The target was an HTH iclR-type domain-containing protein from a Chloroflexota bacterium.

Target sequence, possibly a single domain of the protein: MPLKYAEQVLGALGPGERRSASEISAELGLPLRPVYRTLTALYSQRLVNRDVSRGRRPALWWRPDVR

Starting nanobody (VHH), numbered sequentially along the chain: QVQLVESGGGSVQPGESLRLSCQASGRVFSKLNMAWYRQAPGKQRELVARITSSGKTFYGDSAWGRFTISRDNTRNTVYLQMTSLNVEDTAVYYCNGLLRSGGSVIRIDDYWGRGTQVTVSS

In silico complex, binder last:
């Protein structure tokens, strides 16, 4: 069950979109912690990329090679 | 495999309404998550609305409660009903379809229409 929400989370990352975990959580109606865990699992599987958070800006996530 | 064709664009005056349609080829429409994006000259493409294969909707900030996305799986068509249009809604509107496939290994494919022009001017 480690990727229970993977389909939903990937579906909330449209082509060319870069979104925070909180924005994805709000769209999906899912709690932030499960969304964040899902993003982290997808990242380890190279299904999403992330940048480093800077200052007040949260980390952003996106699907690689999708324009 | 999937071809998307938009229609319903055109020129309208501020305050008027327009309905965009996007028809998908093939038998997989019921499995597609559908979306509308738009791109105005000199701007980046932005999300307008999404509708999942199960009918759940999400609206980008540009919609302002003025736009409604819907789907008709019997006609393989997704719609964008736009009301209270203003000049800032002028853009090319693109239909996007997202197909999830695979079992234990997730595969996601994006399909794009060619776009339909919407122009709002007095």
């Amino acid at each position: 069950m480690p990727l229970k929400y993977a389909e939903q989370v990937l579906g909330a990352l449209g082509p060319g979109e870069r979104r925070s975990a909180s924005e994805i959580s709000a769209e999906l109606g899912l709690p932030l912690r499960p969304v964040y865990r899902t993003l982290t699992a997808l990242y380890s599987q190279r299904l999403v990329n992330r940048d480093v958070s800077r200052g007040r800006r949260p980390a952003l996530w996106w699907r690689p090679d999708v324009r | 495999q999937v071809q998307l064709v938009e229609s319903g664009g055109g020129s309208v005056q501020p305050g008027e309404s327009l309905r965009l349609s996007c028809q998908a080829s093939g038998r997989v429409f019921s499995k597609l998550n559908m979306a509308w994006y738009r791109q105005a000259p000199g701007k980046q493409r932005e999300l307008v609305a999404r509708i999942t294969s199960s009918g759940k909707t999400f609206y980008g900030d540009s919609a302002w409660g003025r736009f409604t996305i819907s789907r008709d799986n019997t006609r393989n068509t997704v719609y964008l009903q736009m009301t209270s249009l203003n000049v800032e809604d002028t853009a090319v509107y693109y239909c996007n379809g997202l197909l999830r496939s695979g079992g234990s290994v997730i595969r996601i494919d994006d399909y794009w229409g060619r776009g339909t022009q919407v122009t709002v001017s007095s």

Nothing here was measured; all structures and outcomes were computed predictions.

In round 1, the nanobody replacement F58→K in CDR2 was predicted to be deleterious. F58 had rested against target E27, whereas the lysine could not be placed with confidence. Loss of the aromatic packing may have been the cost, but the uncertain structure allowed no firm explanation. The starting nanobody remained the template, the best design so far and the basis for the next replacement.

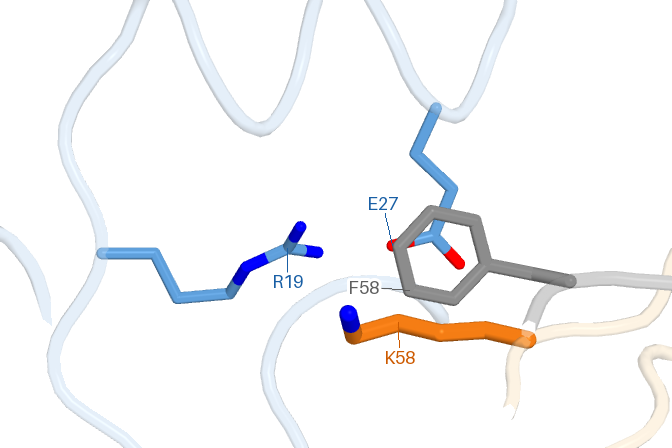
F58→K near target R19 and E27, with the old side chain in gray, the new one in orange and target residues in blue. Only one of the repeated predictions is pictured each time, with dashes for its possible hydrogen bonds; the discussion ignores those that don't recur across predictions.

Round 2 introduced R100→V in CDR3, which was predicted to be strongly beneficial. The arginine had lain against target E7 and formed a salt bridge with it. Valine gave up the bridge but kept the packing and also reached target L10, while binder I108 gained contact with target L47. A compact hydrophobic side chain probably suited this leucine-bearing surface better than a long, charged one. This variant became the template.

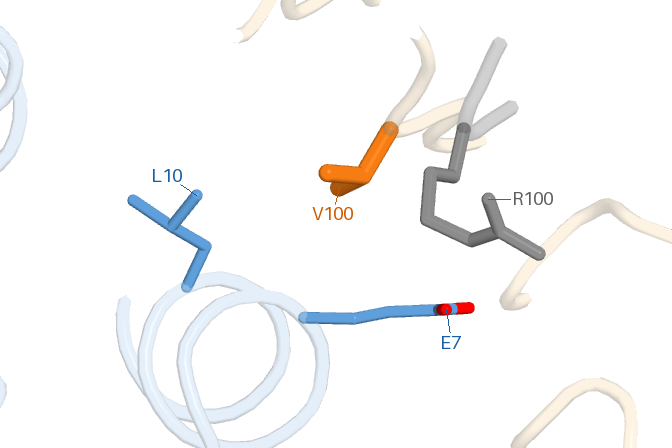
R100→V with target E7 and L10.

S53→T in CDR2, tested in round 3, was predicted to be neutral. Serine and threonine both only grazed target E7, so the added methyl group apparently found nothing to pack against. The template kept S53.

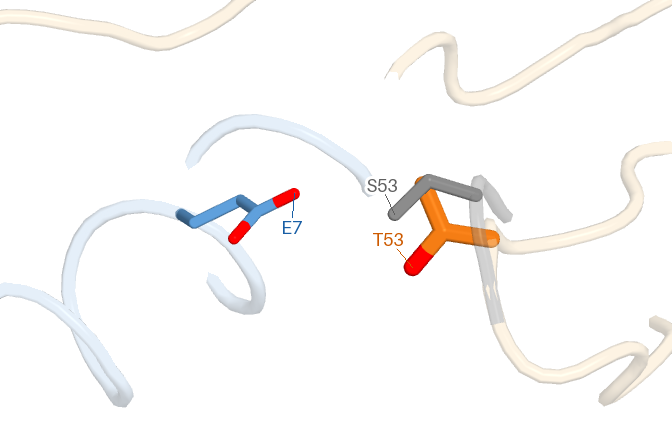
S53→T beside target E7.

In round 4, T52→S in CDR2 was predicted to be beneficial. Neither residue made a lasting contact with the target, and binder K56 lost its hydrogen bond to the backbone of target L28, so the contacts did not explain the gain. S52 joined V100 in the template.

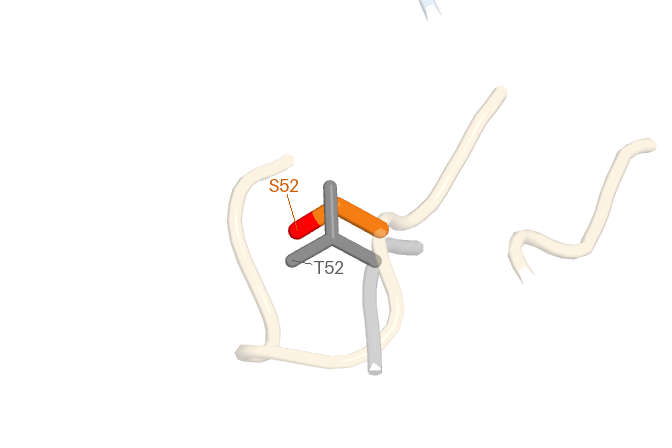
T52→S, with no target residue near enough to be drawn.

The prediction for round 5, I106→L in CDR3, was neutral. Both isomers packed against target L47, suggesting that this hydrophobic contact tolerated a change in branching. Binder I108 lost its contact with target R63 at no evident cost. The replacement was not retained.

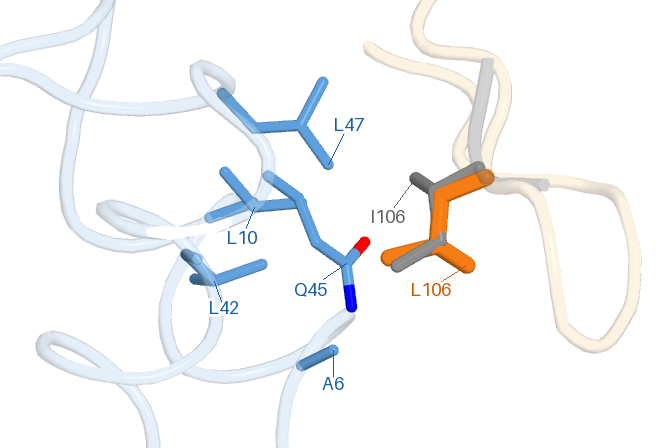
I106→L among target A6, L10, L42, Q45 and L47.

Round 6 combined V28→T in CDR1, S53→T in CDR2 and V100→R in CDR3, and the set was predicted to be strongly deleterious. Binder position 28 had no stable target contact before or after, and position 53 still only brushed target E7. The restored arginine lay against target E7 but lacked valine's contact with target L10. Given the single replacements in rounds 2 and 3, this reversal was the likeliest cause. The template was unchanged.

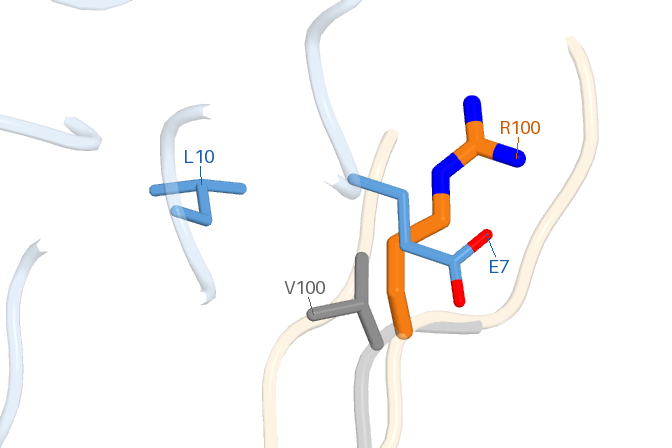
V100→R with target E7 and L10.

G103→E in CDR3 was predicted to be neutral in round 7. Glycine had made no persistent target contact, and glutamate merely skimmed target M1 and P2, probably too lightly to matter. Packing of binder Y37 against target E17 and of binder I108 against target R63 was lost. The template kept its glycine.

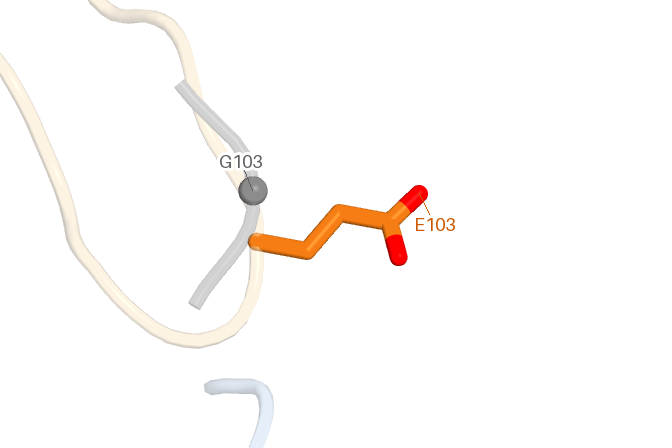
G103→E, with no target residue within drawing range.

Round 8 tested I108→R in CDR3, a replacement predicted to be deleterious. Isoleucine had packed against target L10, L47 and R63. Arginine kept the latter two contacts and hydrogen-bonded to the backbone of target L47, but it lost target L10 and brought a positive charge close to target R63. Binder Y37 also stopped packing against target E17. Charge repulsion and reduced hydrophobic contact plausibly outweighed the new bond, and I108 stayed.

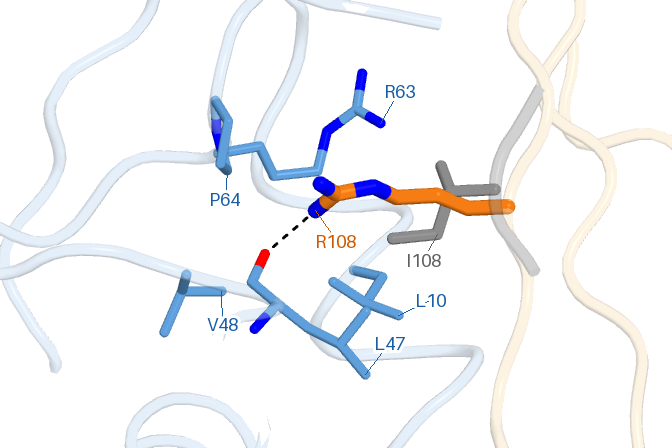
I108→R with target L10, L47, V48, R63 and P64.

For K56→S in CDR2, in round 9, the predicted effect was neutral. Lysine had leaned on target L28, while the shorter serine made no consistent contact, and the packing of binder Y37 against target E17 again disappeared. Both contacts seemed to contribute little. The template was left as it was.

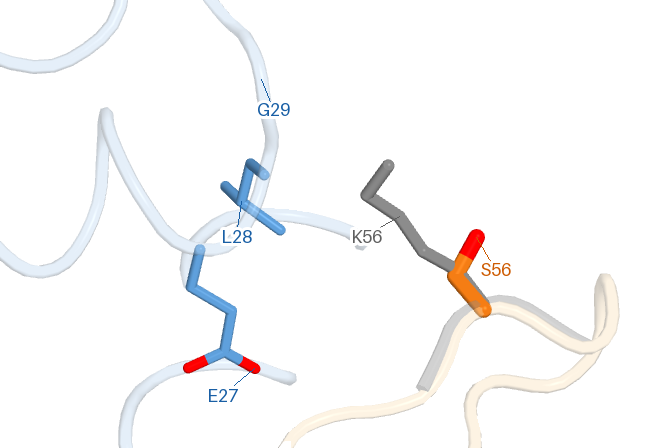
K56→S near target E27, L28 and G29.

In round 10, G103→D in CDR3 was predicted to be neutral. Aspartate made glancing contact with target L3, where glycine had made no steady one, but this apparently added nothing useful. It was not carried forward.

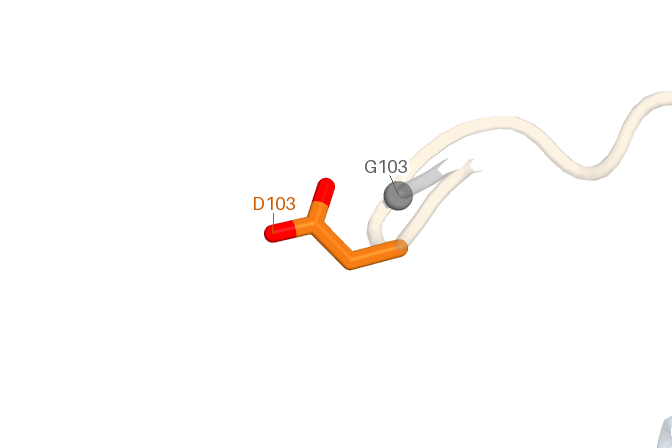
G103→D, with no target residue close enough to show.

Round 11 made the CDR3 replacement I106→V, with a neutral predicted outcome. The smaller valine preserved the packing against target L47, consistent with a site that accepted several aliphatic side chains. Binder S53 gained a hydrogen bond to target E7 without a net benefit, and the template retained I106.

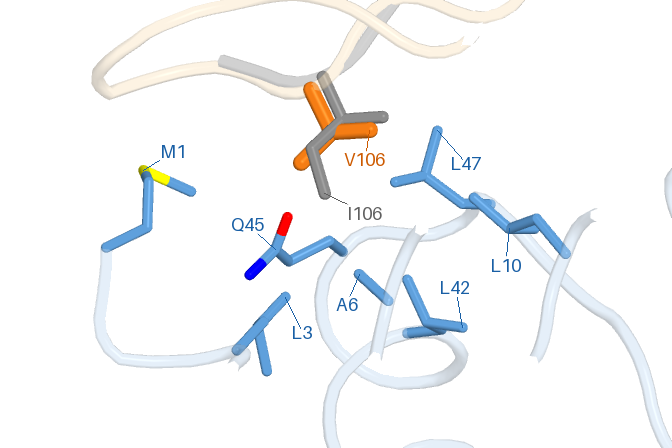
I106→V among target M1, L3, A6, L10, L42, Q45 and L47.

G103→S in CDR3, the replacement in round 12, was predicted to be neutral. Like glycine, serine formed no lasting contact with the target, leaving its hydroxyl without a steady partner there. The template did not change.

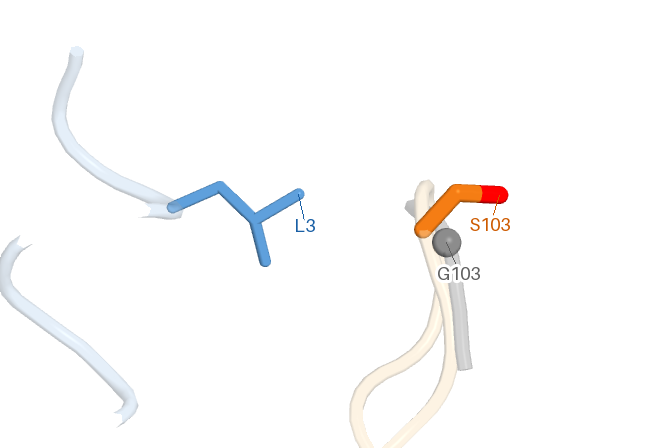
G103→S near target L3.

In round 13, F58→E in CDR2 was predicted to be deleterious. In the template, the phenyl ring lay against both target R19 and E27. Glutamate formed a salt bridge with the former but placed its negative charge against the latter, and binder R50 lost its salt bridge to target E27 and its packing against target A12. Binder Y37 also packed no longer against target E17. These disturbances appeared to outweigh new contacts from binder S53, L98 and I106 to target E7, L10 and Q45, respectively. F58 was kept.

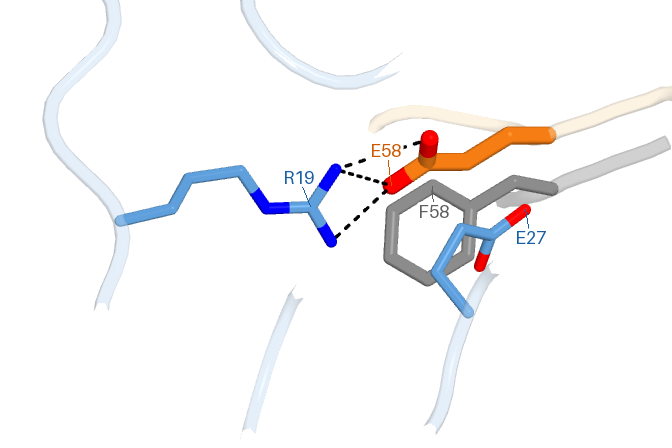
F58→E with target R19 and E27.

Round 14 examined F58→R, which was predicted to be neutral. Arginine still packed against target R19, formed salt bridges with target E17 and E27, and hydrogen-bonded to the backbone of target A12. Binder N33 and L98 gained packing against target G11 and R63, respectively. However, the new charge sat near target R19, binder R50 lost its packing against target A12, and binder Y37 traded its contacts with target E17 for a hydrogen bond to the backbone of target P15. Gains and losses seemingly cancelled on this patch of mixed charge, and the template kept F58.

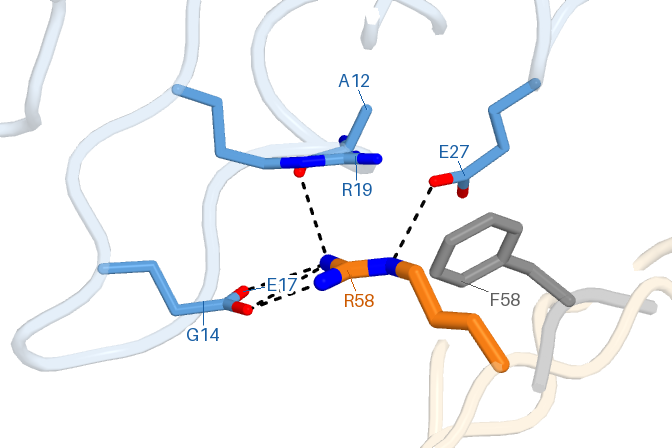
F58→R with target A12, G14, E17, R19 and E27.

A neutral effect was predicted for G102→N in CDR3 in round 15. Glycine had no regular target partner, and asparagine touched target L3 and A6 only faintly, presumably too little to help. The replacement was set aside.

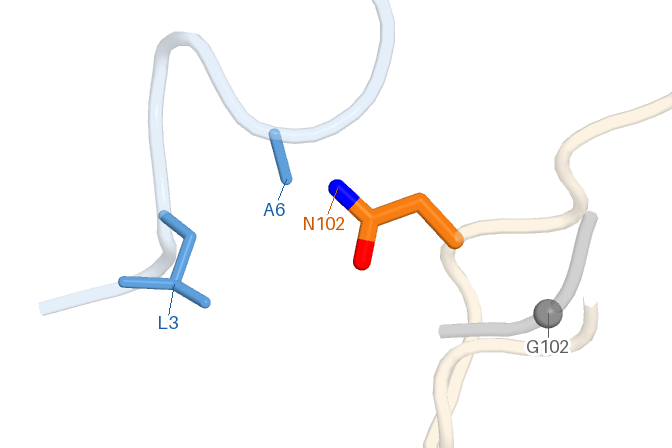
G102→N near target L3 and A6.

Round 16 combined V28→T in CDR1 with N96→Y and G103→R in CDR3, and together they were predicted to be beneficial. Binder position 28 still lacked a stable target contact. Tyrosine kept the packing that N96 had made against target P15 and, with its longer reach, added a hydrogen bond to target R63. Binder R103 formed a backbone-to-backbone hydrogen bond with target L3 that glycine had not made.

Elsewhere, binder N33 and S53 gained hydrogen bonds to target E7 and binder L98 met target L10, while binder Y37 and I108 lost their packing against target E17 and R63, respectively. The added bonds offered a plausible explanation, but no replacement had been tested alone, so none could be credited individually. All three entered the template.

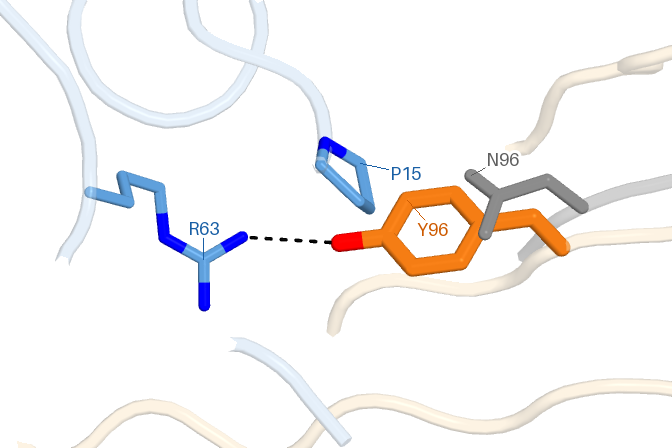
N96→Y with target P15 and R63.

This template was the best design overall and was predicted to be far better than the starting nanobody. It carried V28→T, T52→S, N96→Y, R100→V and G103→R, and its interface was modelled with confidence.

Final nanobody sequence: QVQLVESGGGSVQPGESLRLSCQASGRTFSKLNMAWYRQAPGKQRELVARISSSGKTFYGDSAWGRFTISRDNTRNTVYLQMTSLNVEDTAVYYCYGLLVSGRSVIRIDDYWGRGTQVTVSS

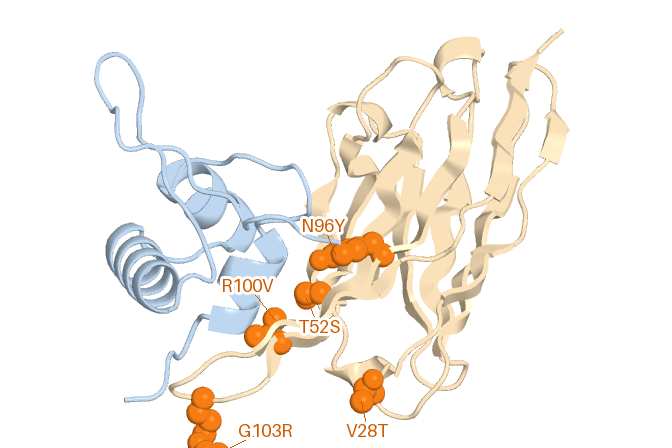
The final complex, with the target in pale blue, the binder in pale orange and the side chains that differ from the start as orange spheres.

Overall, the predictions favored aliphatic CDR3 side chains on the hydrophobic surface around target L10 and L47. Valine at binder position 100 gave the largest gain from a single replacement, and it shared target L10 with binder L98 and I108. Binder position 106 accepted isoleucine, leucine or valine against target L47. Nearby, backbone hydrogen bonds tied binder R103, S104 and I106 to target L3, M1 and Q45.

The favored design also gathered aromatic binder residues Y37, Y96 and W112 around target P15 and supplied partners for the target's charges: binder R50 for target E17 and E27, binder D110 and Y96 for target R63, and binder N33 and S53 for target E7. Most of these were modelled contacts that were never tested individually. Binder position 58 did comparably well with phenylalanine or arginine, and position 52 preferred serine to threonine for no evident reason, whereas the single replacements at 53, 56, 102 and 103 made little difference. The predictions disfavored arginine at binder positions 100 and 108 and lysine or glutamate at 58. In particular, a salt bridge or hydrogen bond did not appear to repay the loss of hydrophobic contact with target L10.